# Side-chain preferences of a nanobody against a bacterial nucleotidyl transferase domain

The surface covered by the nanobody is largely helical, with aliphatic and aromatic side chains lying beside charged residues from neighbouring strands and loops. It belongs to a bacterial polymerase nucleotidyl transferase domain-containing protein. All structures and binding effects described here are computed, and only experiment could confirm them.

Target sequence: MIPELNQSGVLPPFIPEQGPTDPAGMAPYKTTITEFIHRYAHTFERRAILRGLLDYRRKLKSIGVRNGFQWLDGSFVEDVELNRGRPPSDVDIVTFALRPTNDLELWKKLVYENTDLFLPNEAKQKYCCDAYFVDLNTHPIHVVSNTRYWFGLFSHQRESYLWKGMVEIPIDCSDDEALEILDREAGNA

Starting nanobody: QVQLQESGGGLVQAGGSLRLSCKASGIILSLSDVTWYRQAPGKERELVALILFLGIETTVDSVKGRFTISRDNVQNTVYLEMNNLKPEDTAVYYCNAYSGARGRGYWGQGTQVTVSS

A model of the two together, with the target as the first chain:
């Protein structure tokens, strides 16, 4: 479940009554793509970004990248319209996943044939996703180092360095209900 | 200011070798996705090789076994080693670096590679 924004207009790093002593009360907050869409689809600009996110997820799953989760962050998970007077332009994503194959050469081919998933500038243009990938098949020491890097970067508001939370969703789930919600919210404009 | 500067191009006979360099200032290439592209006259720019931040490094099928991409973090430089060059490798070679910390990418000016038959 995604908590309410705190007084600074960001997701709290932890729920005061539960964290930091309770892992369930700490960011990243585990939720579903459906709940994420429902929470954040309230403007035209946000719905456009969320359609891009669903397209990104669909393509990712289509090449077999399904075993893992995604962190979702950036100004998209903040009340940027109120706090900054403008809509968000993208959503920040880090995908943490196992490779769909144990064959390193096949994996390299999947990457360079699908650069719209793996090069952030292409993902941003095509899907409105500032998207990064952490390969869980690397040495555990490197997985820990990479996770610390993205957690650190995602836990702070870019300019203020204000400590903030983020959201976590599984990759391997149906996005059909989330898409239906997007279509319904567009009708309520 | 962020600058990427390619070097190491030139004229070489078929079967020869070149090493291209992409040196950066104002960003750290070990914290970036770095890609090499090439563009021959009258053709679209095409991907040649990539190193993903915290990820794999690879070359595309058309140059596999002949080209190698590598990174020197001390020199803040990415290399493209090109062996067994063929006339069809003639192009301007560009590097691109995408910085996650800055949320944007940067291009170099390009370096000409000409392979004579």

Numbering is sequential along each chain and follows no antibody scheme. Each variant is made from, and compared with, the best design so far, called the working design. Substituted residues always belong to the binder, and the residues they contact to the target.

## 1. L50->F + Y98->H + G100->Y

In CDR2, L50 rests on target V111 and Y112. In CDR3, Y98 hydrogen-bonds to K124 and D130, while G100 grazes Y132 and R158. The variant is predicted to impair binding severely. Y100 reaches Y132, Y149 and W150, but H98 trades its bonds for ones to N121 and Y132, and binder T35 loses L119. The added rings may crowd the interface.

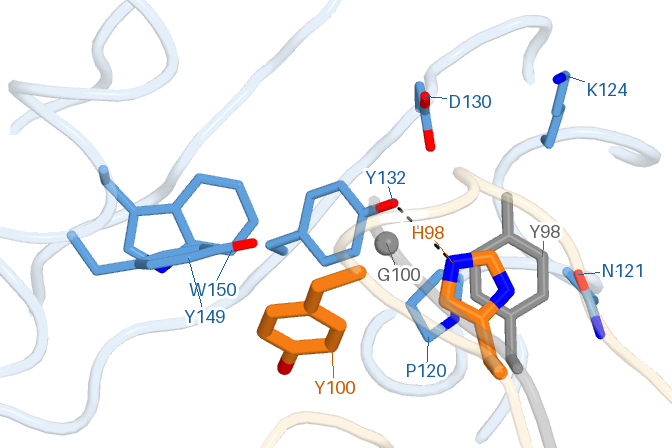
Y98->H and G100->Y near target D130, Y132 and W150, with old side chains gray, new ones orange and target residues blue. These views use one predicted model apiece and draw its polar contacts as dashes; the text goes by what most predictions agree on, which may be fewer bonds.

## 2. G100->S + G103->K

G100 has only glancing contacts, and G103, also in CDR3, bonds to target K124 through its backbone. Computed binding goes up, and this becomes the working design. S100 packs against Y132 and hydrogen-bonds to Y149, while K103 adds a salt bridge to D92. Both plausibly exploit polar partners that glycine cannot reach.

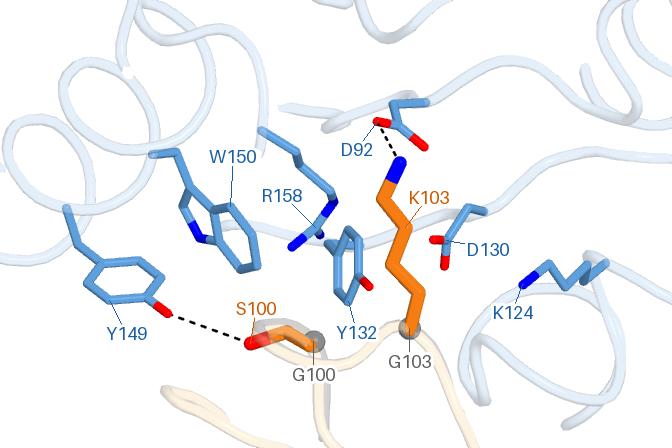
G103->K and G100->S among target D92, K124, Y132 and Y149.

## 3. L52->I + I56->V

These CDR2 residues cover hydrophobic surface, L52 at target F118 and I56 at W107, K108 and V111. Predicted binding is essentially unchanged, and the working design stays. I52 retains F118 and the shorter V56 loses only W107, so the conservative pair seems tolerated.

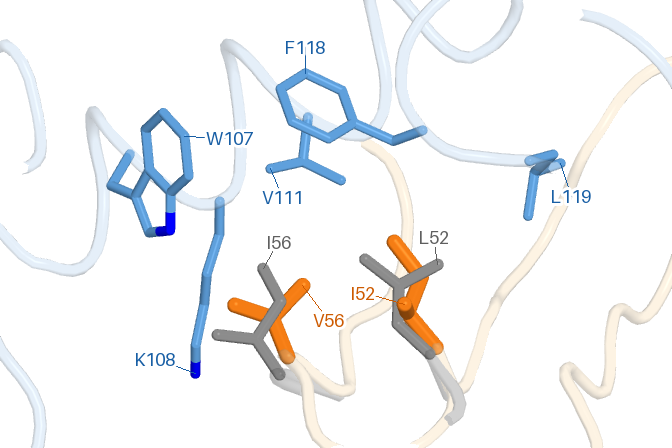
I56->V and L52->I beside target W107, V111 and F118.

## 4. L52->N + F53->D + T58->A

Within CDR2, L52 contacts target F118, F53 lies against Y149 and W150, and T58 meets K108 and Y112. The combination is computed to be highly unfavorable. No reliable pose emerges, perhaps because polar groups replace two hydrophobic contacts with aromatic rings.

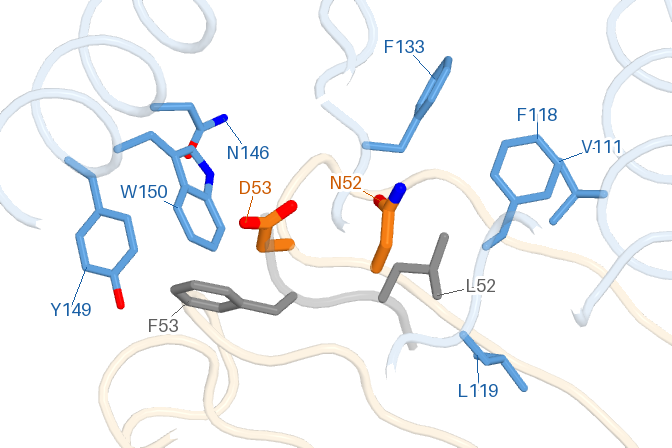
F53->D and L52->N with target F118, Y149 and W150.

## 5. T58->E + T59->W

T58 sits against target K108 and Y112, and its neighbour T59 only brushes Y112. By the score, this variant is far inferior. W59 reaches K108 and V111, but E58 scarcely meets K108, and binder D33, L50 and L52 each lose a contact. The bulky indole may displace the binder.

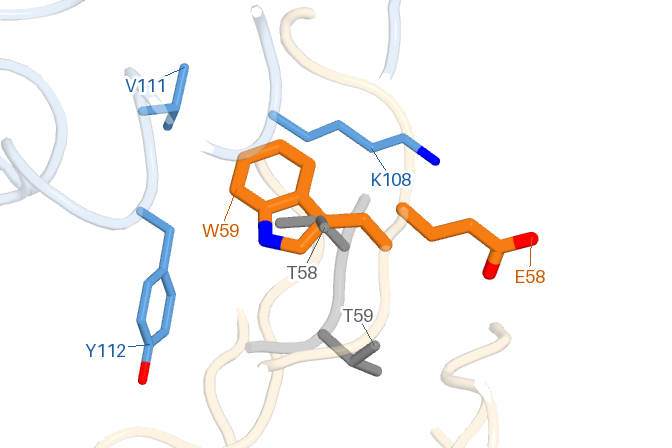
T58->E and T59->W near target K108, V111 and Y112, with the old binder laid onto the new pose.

## 6. L50->S + T59->I + S100->D

L50 packs against target Y112, which T59 grazes, and S100 bonds to Y149. Predicted binding is much weaker. The pose is too uncertain to read, though lost hydrophobic cover and a carboxylate among aromatic rings are both plausible costs.

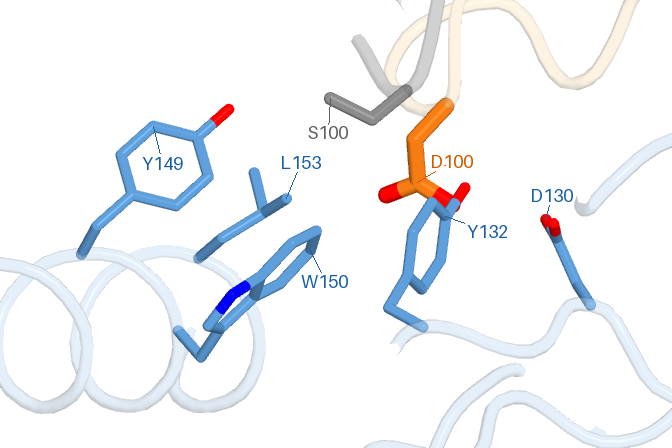
S100->D near target D130, Y132 and Y149, with the variant laid onto the earlier design's pose.

## 7. T35->A + I56->P + K103->F

T35 in CDR1 touches target L119, I56 covers W107, K108 and V111, and K103 pairs with D92. Computed binding drops sharply, with no dependable pose. Phenylalanine cannot form the salt bridge, and proline may distort CDR2.

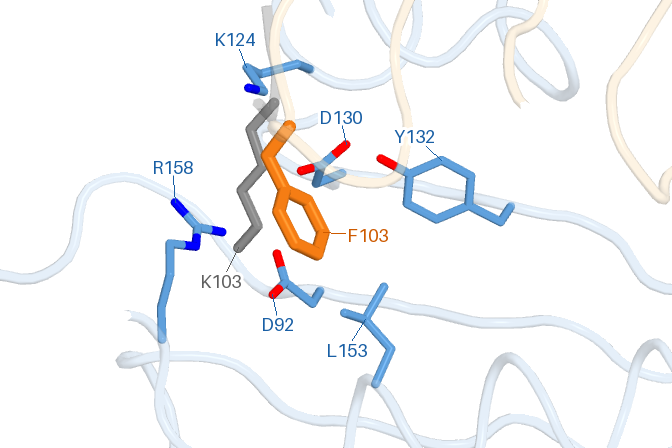
K103->F beside target D92, K124 and R158.

## 8. F53->V + Y98->R + G105->E

F53 lies against target Y149 and W150, Y98 bonds to D130, and G105 in CDR3 has no lasting partner. This set is predicted to improve binding and is carried forward. V53 packs against Y132 and W150, R98 forms a salt bridge with D130 and bonds to N121 and Y132, and binder E105 also bonds to N121. The richer polar network may outweigh repulsion between R98 and target K124, although no substitution is tested alone.

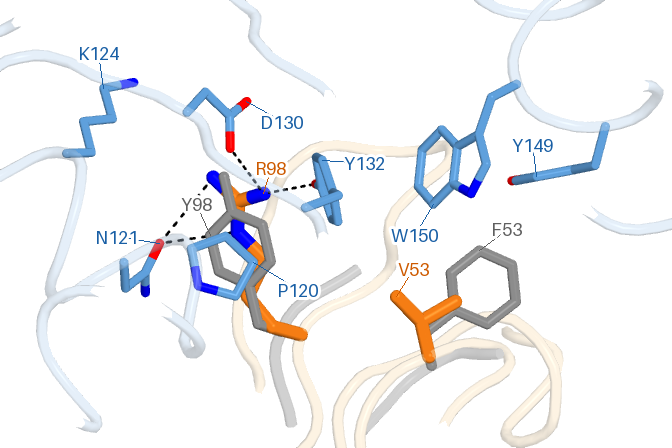
Y98->R and F53->V among target N121, D130, Y132 and W150.

## 9. L54->E + R102->K + K103->R

L54 in CDR2 packs against target N146 and Y149, R102 in CDR3 skims R158, and K103 now bridges D92 and D130. The outcome is computed to be strongly unfavorable. R103 keeps both bridges and K102 has no stable contact, but E54 largely disengages and binder V53 loses Y132 and W150. Lost CDR2 packing is the likelier cause.

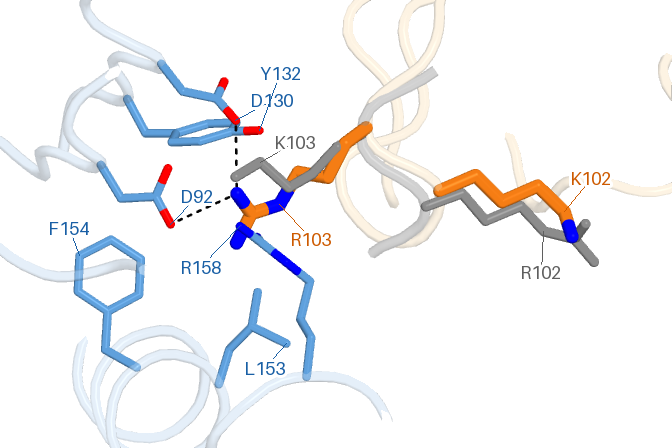
K103->R and R102->K near target D92, D130 and R158.

## 10. V53->Y + L54->V + S100->T

V53 and S100 both contact target Y132 and W150, and L54 adds a backbone bond to N146 alongside its packing. Predicted binding is weaker. Y53 bonds to W150 and the F133 backbone, and T100 keeps the bond to Y149, but V54 makes only faint contacts. The new bonds apparently fail to repay the lost packing.

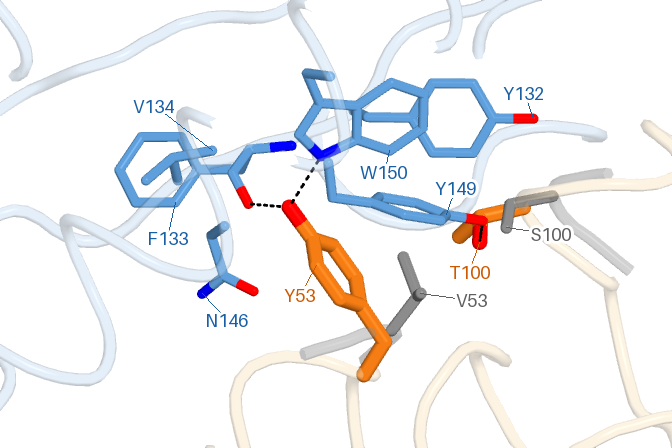
S100->T and V53->Y among target F133, Y149 and W150.

## 11. L31->F + T58->R

L31 in CDR1 leans on target Y149, while T58 contacts Y112 and bonds to the K108 backbone. The pair is predicted to impair binding greatly and yields no trustworthy pose. Arginine may be too long here, or repelled by target K108 and K109.

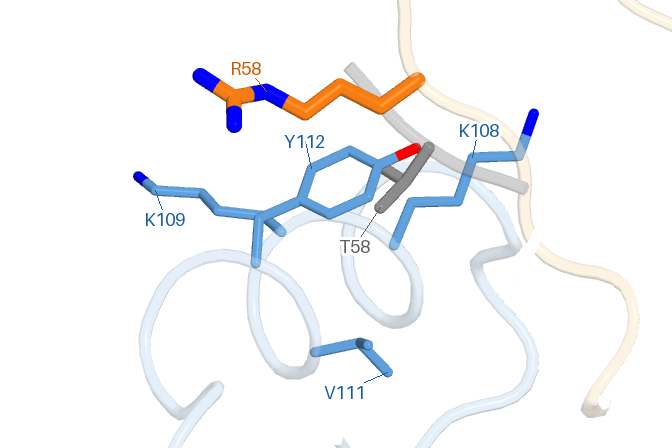
T58->R beside target K108, K109 and Y112.

## 12. D33->A + I56->L + A101->L

D33 in CDR1 abuts target P120, I56 covers W107, K108 and V111, and A101 in CDR3 grazes Y149 and R158. Superior by the score, this variant becomes the working design. A33 and L56 keep the same partners, L101 also brushes L153, and binder L50 regains V111, although binder E57 and T58 lose polar bonds to K108. Removing a charge beside the nonpolar P120 may help, but the contacts do not settle the cause.

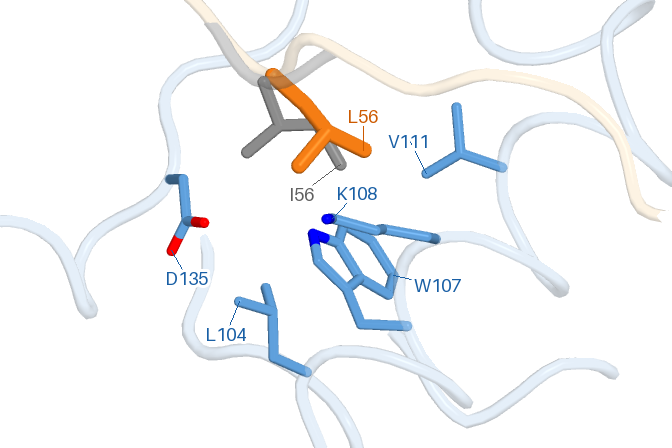
I56->L against target W107, K108 and V111.

## 13. L54->Q + E105->H

L54 rests on target N146 and Y149, and binder E105 hydrogen-bonds to N121. Computed binding goes down. Q54 preserves the leucine's contacts, whereas H105 touches N121 without bonding and binder L52 loses V111. Either missing interaction, or the greater polarity at 54, could be responsible.

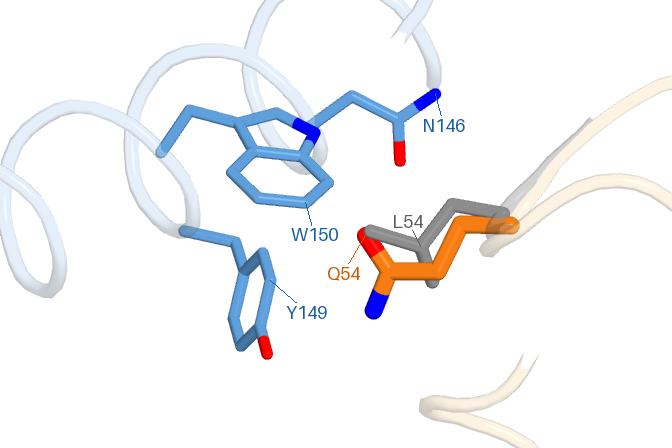
L54->Q beside target N146, Y149 and W150.

## 14. E57->D + R98->Y + L101->A

E57 in CDR2 skims target K108, R98 pairs with D130, and L101 lightly meets Y149, L153 and R158. The score hardly moves, so the working design stands. D57 and A101 remain peripheral, and Y98 hydrogen-bonds to D130, suggesting that a neutral donor can stand in for the salt bridge.

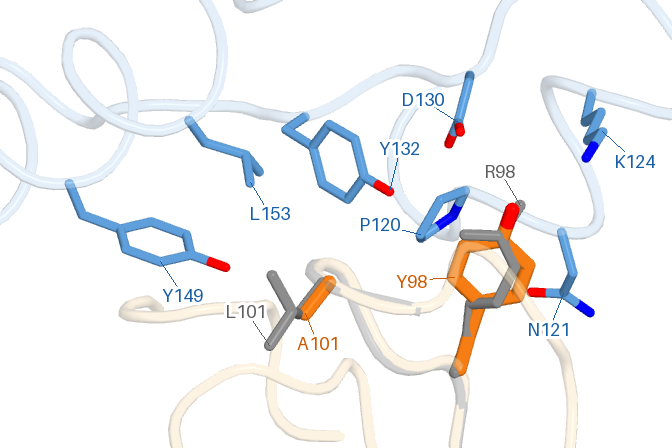
R98->Y and L101->A near target D130, Y149 and L153.

## 15. L52->Y + R98->Y + L101->W

L52 contacts target V111 and F118, R98 bridges to D130, and L101 brushes L153. Predicted binding is far weaker. Y52 bonds to the F118 and F133 backbones and W101 reaches L153 and Y161, yet binder A33, L50 and V53 each lose a contact. Since Y98 is tolerated in variant 14 and still bonds to D130, the other two large rings are the likelier burden.

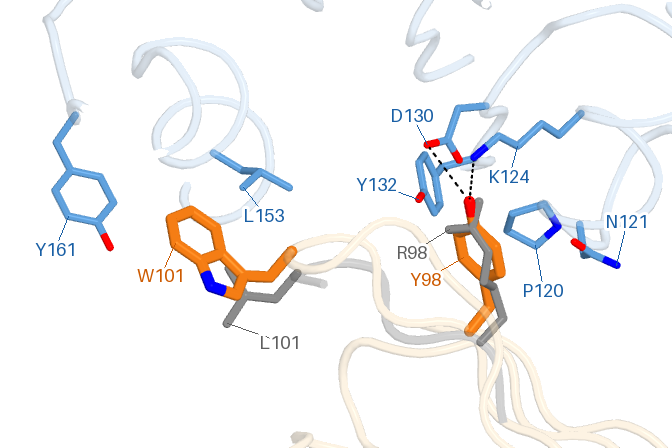
R98->Y and L101->W near target D130, L153 and Y161.

## 16. A33->Y + L50->F + E105->T

A33 touches target P120, L50 covers V111 and Y112, and binder E105 bonds to N121. This variant is much inferior by the score. T105 keeps its bond, Y33 adds Y132, and F50 adds T115 and L119, but binder T35, L52 and V53 each lose a partner. As in variant 1, which also carries F50, larger rings appear to displace their neighbours.

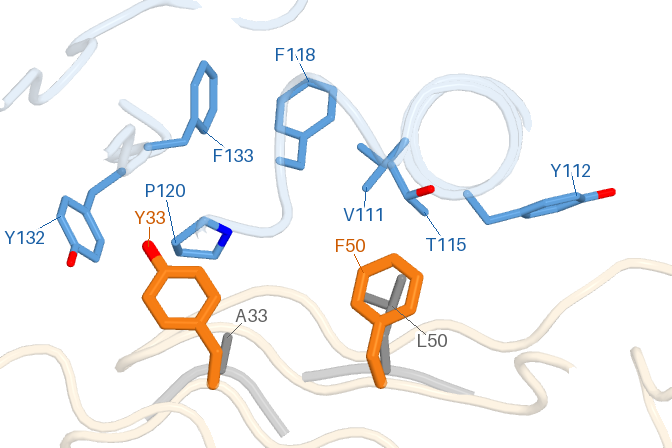
L50->F and A33->Y among target V111, Y112, P120 and Y132.

## 17. R98->Y + S100->P + E105->G

R98, S100 and binder E105 make polar contacts with target D130, Y149 and N121, respectively. Computed binding stays about level, and the substitutions are not kept. Y98 bonds to D130, P100 packs against Y132 and W150, and G105 has no steady partner. New bonds from binder K103 to D90 and K124 may offset those lost.

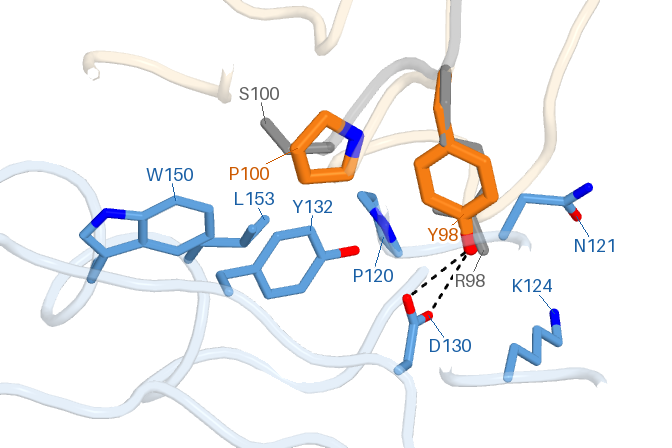
R98->Y and S100->P among target D130, Y132 and W150.

## 18. L56->V + L101->P

L56 covers target W107, K108 and V111, while L101 lies at the edge of the interface near L153. The pair is predicted to impair binding substantially. V56 loses W107, binder L50 loses V111, and P101 keeps the same light contacts. Because valine at 56 is tolerated in variant 3, proline strain in CDR3 is a plausible cause, though the contacts do not show it.

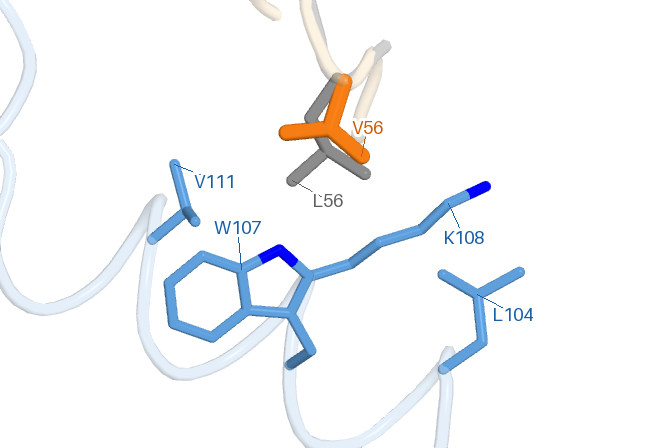
L56->V beside target W107, K108 and V111.

## What the predictions favor

The best design overall is variant 12, which accumulates the substitutions of variants 2, 8 and 12. Its modelled interface is confident, and its predicted binding is far stronger than that of the starting nanobody.

Final nanobody: QVQLQESGGGLVQAGGSLRLSCKASGIILSLSAVTWYRQAPGKERELVALILVLGLETTVDSVKGRFTISRDNVQNTVYLEMNNLKPEDTAVYYCNARSSLRKREYWGQGTQVTVSS

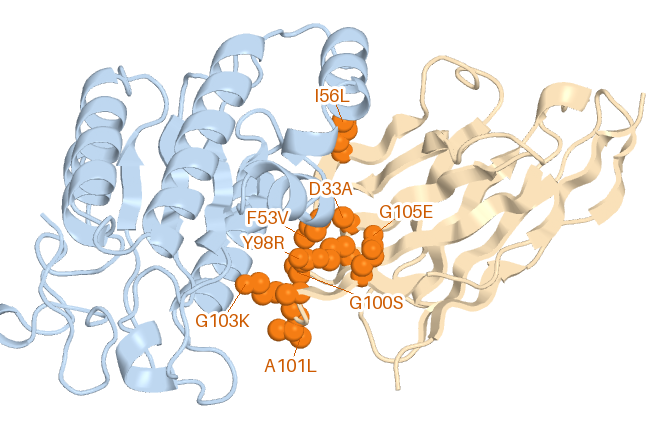
The final complex, with the target pale blue, the binder pale orange and side chains that differ from the start as orange spheres.

On the hydrophobic surface, the predictions favor medium aliphatic side chains. Binder L50, L52 and L56 cover target W107, V111, Y112 and F118, while V53 and L54 meet Y132, N146, Y149 and W150. Small residues suit binder positions 33, 35 and 58, against target P120, L119 and K108.

In CDR3, the predictions favor a lysine at 103 facing target D92 and D130, arginine or tyrosine at 98 as a donor to D130, and a compact residue at 100. The hydrogen bonds from binder 100 and 105 appear dispensable in at least one combination.

They disfavor aromatic rings at binder 33, 50 and 52, charged residues at 58, and each tested replacement of L54. Every variant combines substitutions, so these preferences remain inferences, but bulk that gains new contacts while dislodging neighbouring ones repeatedly accompanies weaker predicted binding.